# A nanobody against an *Exiguobacterium* NUDIX hydrolase

The target is a NUDIX hydrolase from *Exiguobacterium*, possibly a single domain of it.

Target sequence: MKMDIKFTVGQQRFNHRAAAVIIKDGHLLIHRNVRDEFWALPGGRIQLMENGEAAIVREIKEELGLKAEVTRFLSVHENFFTYEDVSFHEVGFYYEVTILGDMAVTTEEFFGVEGEELIYRYVPIEQLETVKLYPEKLMKMIQCGEWSPLFSNEE

Starting nanobody, numbered sequentially along the chain: QVQLQESGGGLVQPGGSLRLSCAASGRILSILSASWFRQAPGKEREFVAVAFWGSDNAFYADSVQGRFTVSRDDAKNTVYLQMNSLKPEDTAVYYCAINVRITEDTAKAYWGQGTQVTVSS

Co-folded model of the target and the binder:
Amino acid sequence: MKMDIKFTVGQQRFNHRAAAVIIKDGHLLIHRNVRDEFWALPGGRIQLMENGEAAIVREIKEELGLKAEVTRFLSVHENFFTYEDVSFHEVGFYYEVTILGDMAVTTEEFFGVEGEELIYRYVPIEQLETVKLYPEKLMKMIQCGEWSPLFSNEE
Amino acid sequence: QVQLQESGGGLVQPGGSLRLSCAASGRILSILSASWFRQAPGKEREFVAVAFWGSDNAFYADSVQGRFTVSRDDAKNTVYLQMNSLKPEDTAVYYCAINVRITEDTAKAYWGQGTQVTVSS
Repeated sequence: MKMDIKFTVGQQRFNHRAAAVIIKDGHLLIHRNVRDEFWALPGGRIQLMENGEAAIVREIKEELGLKAEVTRFLSVHENFFTYEDVSFHEVGFYYEVTILGDMAVTTEEFFGVEGEELIYRYVPIEQLETVKLYPEKLMKMIQCGEWSPLFSNEE
Repeated sequence: QVQLQESGGGLVQPGGSLRLSCAASGRILSILSASWFRQAPGKEREFVAVAFWGSDNAFYADSVQGRFTVSRDDAKNTVYLQMNSLKPEDTAVYYCAINVRITEDTAKAYWGQGTQVTVSS
């Protein structure tokens, strides 16, 4: 009986999510829905009574078919945004994650193992400004290696 | 070592059909997914279609939905892209890409060399 921590009231939605910062050979793993023009970190919704570390390990296994280990907690992001005419209130936990085993690094796009429309790639850290990665403040934190909570100010 | 051989491209009139093939050879431990991308002159490479071995699901870019169909022949380790109702906008070099499990914990994408499709009015 697994239930995602999410709910909807009218056109407003809450999500609680975990996201992974995966860096290998100086490259950051990012993903997007093939229908979107922007990138984000791999991750997914946290389930009720599931902690964030367990959630991100589960999501990486589901999406990529690979074992993963959380090496540390990095940040929390409270984010308010609109997507497809729905107003989202999202609280996301960000973890430093290592893929166990040898995952090949490629700058070409590839799909995972789950039957979803998610496409992945690695991007050199020094070239992150060449992609549209959300949240935008995340780019500098990844490049500098200095982490702090991220809070969106909404109207 | 995995090698991909693409074939089936060529010149076709608008409204016509082509079937592209992507045959994989070499040491294939497990194929996870196979996809088609295309690149028109002066444009970025874009997603066309993907098929997943485990779930038997397939997904298509909006621009080709309803006109293109992905299929496969597991006995031949071959993926096909059936392209119908072709338009001049479909003119591009088409690439197949296969996500392959190399070890229990390692996956890698392999790309073909590309095949030209030209739809000429």

Every structure and binding outcome here is a computed prediction, not a measurement.

## Contacts across the three CDRs

The first candidate carries Ala107→Ile in the binder's CDR3, where alanine only grazes target Asp102, Met103 and Ala104. With this mutation, the binder is predicted to end up binding better. Isoleucine rests against target Gly65 and Leu66, and its backbone hydrogen-bonds to that of Asp102. The larger hydrophobic side chain probably reaches surface that alanine cannot. This candidate becomes the parent sequence, the basis for further mutation and comparison.

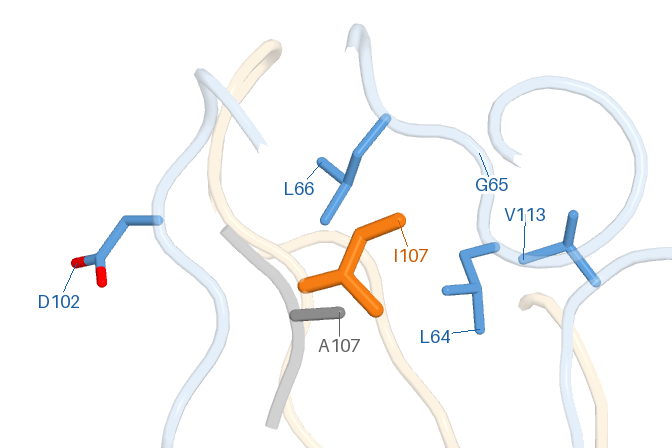
Ala107→Ile near target Gly65, Leu66 and Asp102, with the old side chain gray, the new one orange and target residues blue. Each close-up shows one of several predicted models, with close polar atoms joined by dashes; some don't hold up in repeat predictions, and the text doesn't count them.

In Ser35→Arg/Asn57→Arg, the CDR1 serine being replaced lies against target Phe111, and the CDR2 asparagine hydrogen-bonds to the backbone of target Gly115. The modelled interface is much less stable, with no reliable binding pose. A long, charged arginine may not fit beside Phe111, although either mutation could be responsible. Neither is kept.

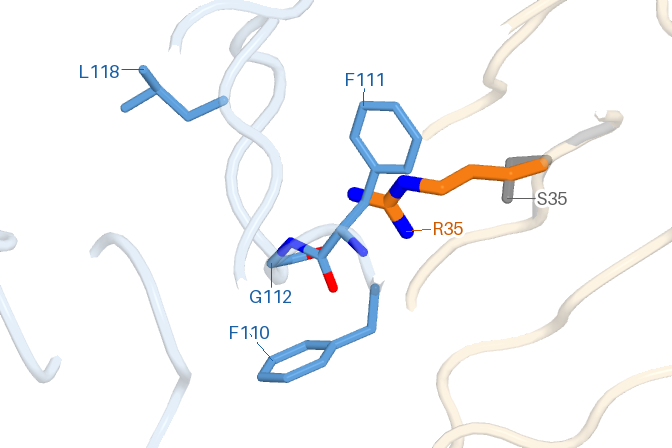
Ser35→Arg, laid onto the parent's pose, near target Phe110, Phe111 and Gly112.

Ser30→Glu alters a CDR1 residue that has no consistent contact with the target. The variant's predicted grip neither tightens nor loosens appreciably. Glutamate also makes no lasting contact, and the backbone bond between binder Ile107 and target Asp102 disappears. The parent sequence stays as it is.

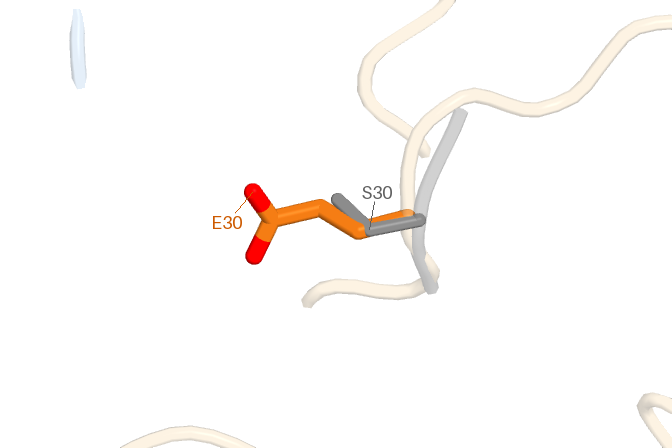
Ser30→Glu, with no target residue near enough to be drawn.

Phe59→Leu/Lys108→Arg replaces a CDR2 ring lying along target Gly115, Glu116 and Glu117, and a CDR3 lysine touching target Ala104. This binder is expected to bind far worse, and no dependable pose emerges. Leucine may cover the loop less well than a flat ring, or arginine's broader tip may fit poorly. Both are discarded.

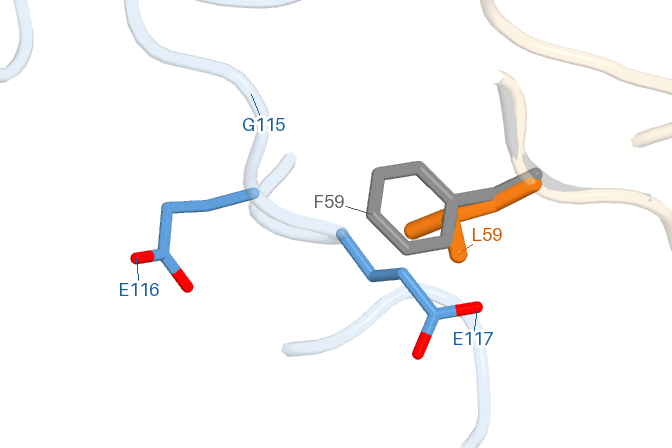
Phe59→Leu, laid onto the parent's pose, beside target Gly115, Glu116 and Glu117.

Leu32→Ala/Asn57→Lys changes the CDR1 leucine that contacts target Val113, along with the asparagine bonded to Gly115. The predicted interface is plausibly more stable. Alanine still reaches Val113, while lysine only brushes Gly115. Elsewhere, binder Lys108 trades its contact with Ala104 for a salt bridge to target Asp102, and binder Trp111 meets target Phe110. The nanobody may be settling slightly differently, though neither mutation can be credited alone. Both enter the parent sequence.

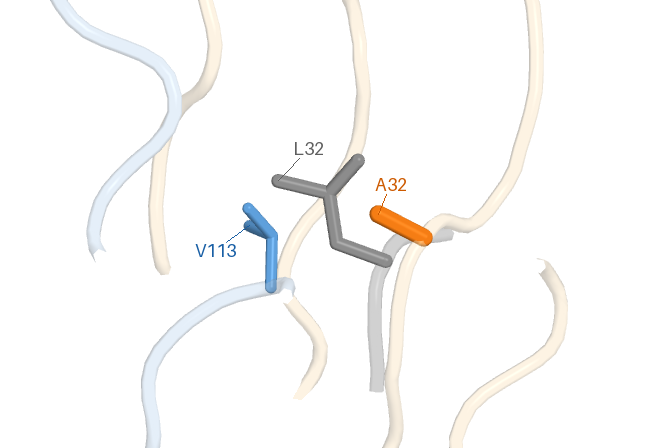
Leu32→Ala beside target Val113.

## The surface facing target Phe111 and Gly112

Ser35→Val/Phe52→Gln alters two binder residues that touch target Phe111; Phe52, in CDR2, also covers Val113, Glu114 and Gly115. The computed grip loosens greatly, and the variant has no credible pose. Glutamine gives up a broad aromatic face and valine adds a branch where serine sufficed, so either could disturb the fit. The pair is rejected.

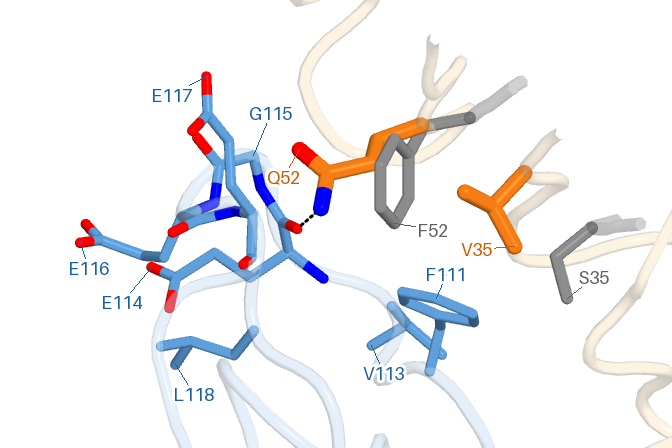
Ser35→Val/Phe52→Gln around target Phe111, Val113, Glu114 and Gly115.

Ser33→Phe replaces a CDR1 serine that hydrogen-bonds to the backbone of target Gly112. Here the binder ends up with far worse predicted binding and no trustworthy pose. Phenylalanine has no hydroxyl to offer and is probably too bulky to sit so near the target's main chain. Serine is retained.

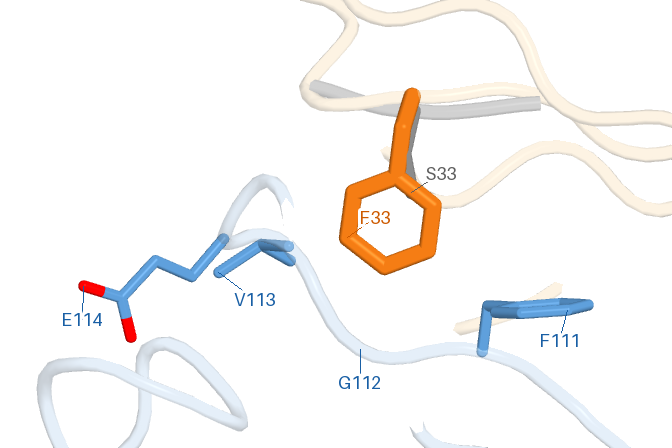
Ser33→Phe, laid onto the parent's pose, near target Phe111, Gly112 and Val113.

Val50→Trp/Phe52→Tyr enlarges two CDR2 residues that both contact target Phe111. The resulting interface is predicted to be far less stable, and the nanobody cannot be placed with confidence. Tryptophan could overfill the space around Phe111, while tyrosine's hydroxyl could lack room or a partner. The parent sequence is unchanged.

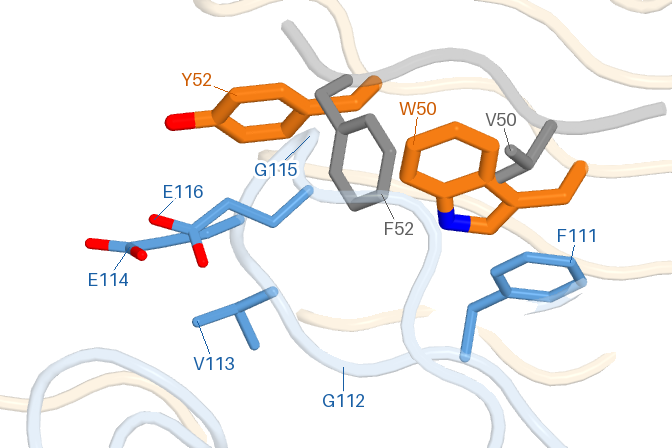
Val50→Trp/Phe52→Tyr near target Phe111 and the stretch from Gly112 to Glu116.

Val50→Met/Asn99→Met changes the same valine together with a CDR3 asparagine that hydrogen-bonds to the backbone of target Phe111. The modelled grip loosens sharply, again without a reliable pose. Methionine cannot replace the amide's hydrogen bond, and at position 50 its length may crowd the ring. Neither mutation is adopted.

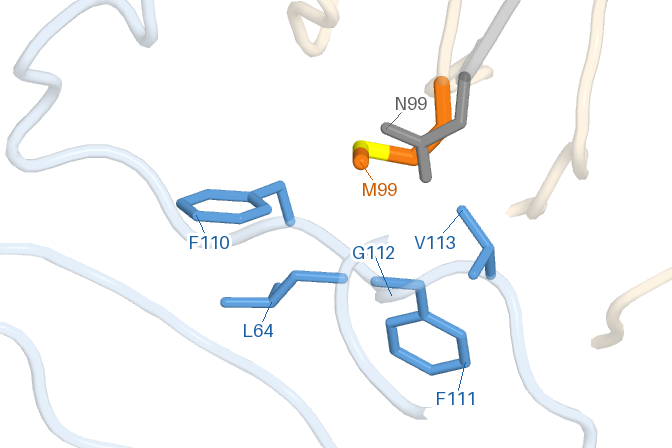
Asn99→Met near target Phe110, Phe111 and Gly112.

## CDR1 and the contact with target Gly115

Ser30→Glu returns, now in a parent sequence containing Ala32 and Lys57, where the serine still has no steady partner. This time the binder is expected to bind better. Glutamate remains out of steady contact, while binder Phe37 loses touch with target Glu109 and binder Trp111 with target Phe110. These contacts do not explain the gain, which may depend on the surrounding sequence. Glu30 is carried forward.

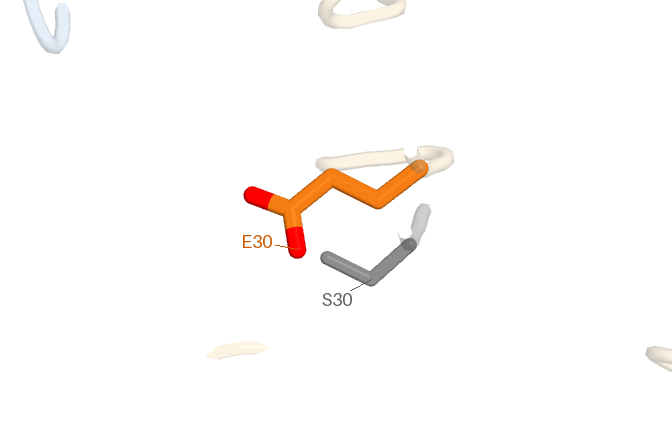
Ser30→Glu, with no target residue within drawing range.

Phe52→Gln/Ser55→Gly removes the ring that now spans target Phe111 and Val113 through Glu116, and a CDR2 hydroxyl bonded to the backbone of Gly115. The computed interface is much less stable. Glutamine touches only Glu114, hydrogen-bonding to its backbone, and glycine has no steady contact. Binder Asn99 gains a bond to target Gly112 and Ile107 reaches Val113, but Lys57 leaves Gly115, and Asp105 and Ile107 lose their backbone bonds to target Asp102. Both Gln52 candidates fare badly, suggesting that the ring matters, although neither isolates it. The mutations are dropped.

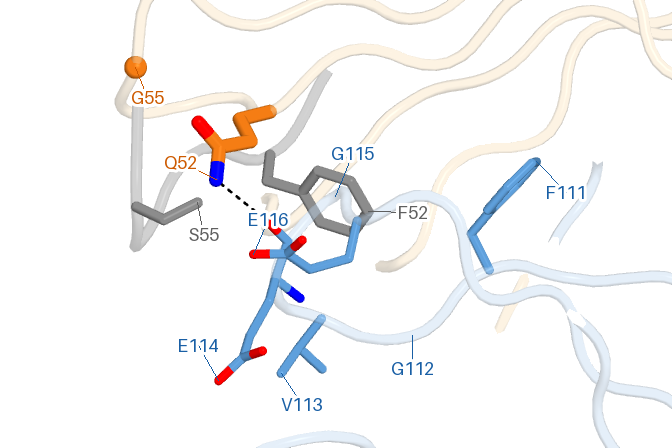
Phe52→Gln/Ser55→Gly beside target Phe111, Glu114 and Gly115.

Ser55→Tyr changes only the serine bonded to target Gly115. The variant's predicted grip loosens. Tyrosine lies against Glu114 and Gly115 without that hydrogen bond, and binder Phe37 regains target Glu109. However, CDR3 loses the bonds from Arg101 to target Gly65 and from Asp105 to target Asp102, as well as the contact of Ile107 with Leu66. The large ring may shift the nanobody at CDR3's expense, and Ser55 stays.

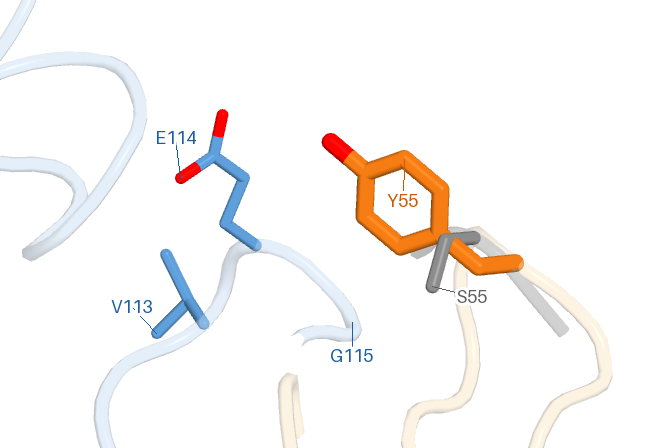
Ser55→Tyr beside target Val113, Glu114 and Gly115.

## The CDR2 and CDR3 flanks

Lys57→Leu/Lys108→His replaces one lysine resting on target Gly115 and another that forms a salt bridge with Asp102 and touches Ala104. As for this pair, the binder ends up binding better in the prediction. Leucine keeps the Gly115 contact, while histidine hydrogen-bonds to Asp102 and lies against Asp102, Met103 and Ala104. Its compact polar ring may suit this loop better than a flexible lysine, though leucine could also contribute. Both join the parent sequence.

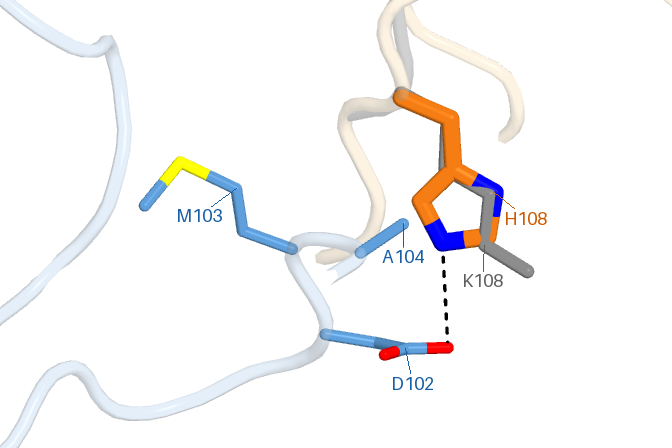
Lys108→His beside target Asp102, Met103 and Ala104.

Ser55→Ala removes the hydroxyl from a serine that now only skims target Gly115. The modelled interface is plausibly as stable as before. Alanine touches just as lightly; binder Leu57 leaves Gly115, and binder Asp62 gains a salt bridge with target Arg35. The hydroxyl seems dispensable in this setting, but with no clear gain, serine remains.

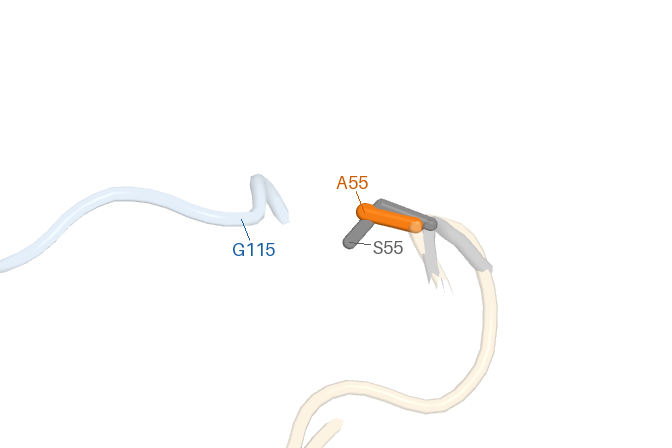
Ser55→Ala beside target Gly115.

Arg101→Ile replaces a CDR3 arginine that hydrogen-bonds to the backbone of target Gly65 while sitting near the like charge of target Lys61. The grip is predicted to loosen. Isoleucine makes no lasting contact, so the arginine's reach and hydrogen bond probably outweigh any repulsion. Arg101 is kept.

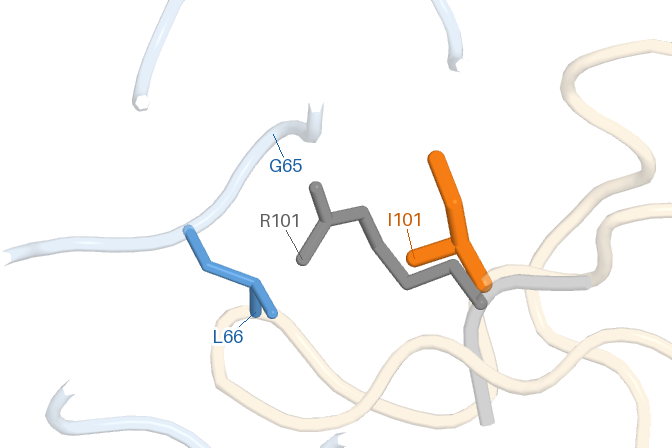
Arg101→Ile near target Gly65 and Leu66.

## The interface as a whole

The best design carries Ser30→Glu/Leu32→Ala/Asn57→Leu/Ala107→Ile/Lys108→His. It is predicted to bind far better than the starting nanobody, with moderate confidence in its modelled interface.

Final sequence: QVQLQESGGGLVQPGGSLRLSCAASGRILEIASASWFRQAPGKEREFVAVAFWGSDLAFYADSVQGRFTVSRDDAKNTVYLQMNSLKPEDTAVYYCAINVRITEDTIHAYWGQGTQVTVSS

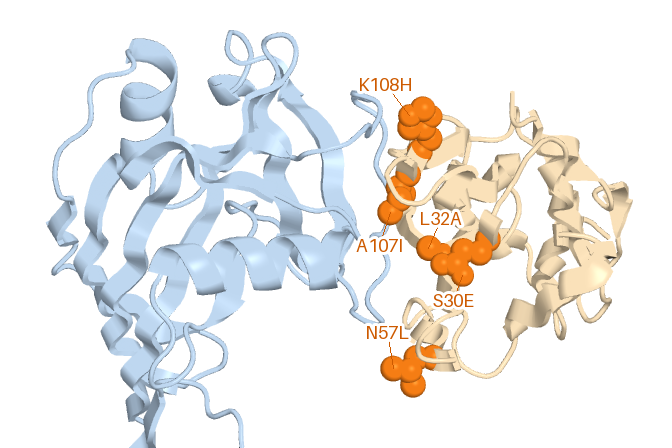
The final complex, with the target pale blue, the binder pale orange and side chains that differ from the start as orange spheres.

The predictions favor a binder that encloses target Phe111 with a small Ser35, a compact Val50 and the aromatic Phe37, Phe47 and Phe52. Rings at binder positions 52 and 59 cover the following loop through Glu117, while alanine suffices at 32 and leucine suits 57. The target's backbone appears to want hydrogen-bonding side chains: Ser33 for Gly112, Asn99 for Phe111 and Arg101 for Gly65. In CDR3, the models also favor hydrophobic Ile107 against target Gly65 and Leu66, with His108 and the binder's main chain engaging Asp102. Framework Arg45 and Trp111 complete the interface at target Glu108 and Glu109.

The clearest things to avoid, according to the predictions, are bulky rings at binder positions 33 and 55 and a nonpolar replacement for Arg101. Enlarging 35 or 50, or replacing Phe52, Phe59 or Asn99, also looks unfavorable, although that evidence comes entirely from paired mutations.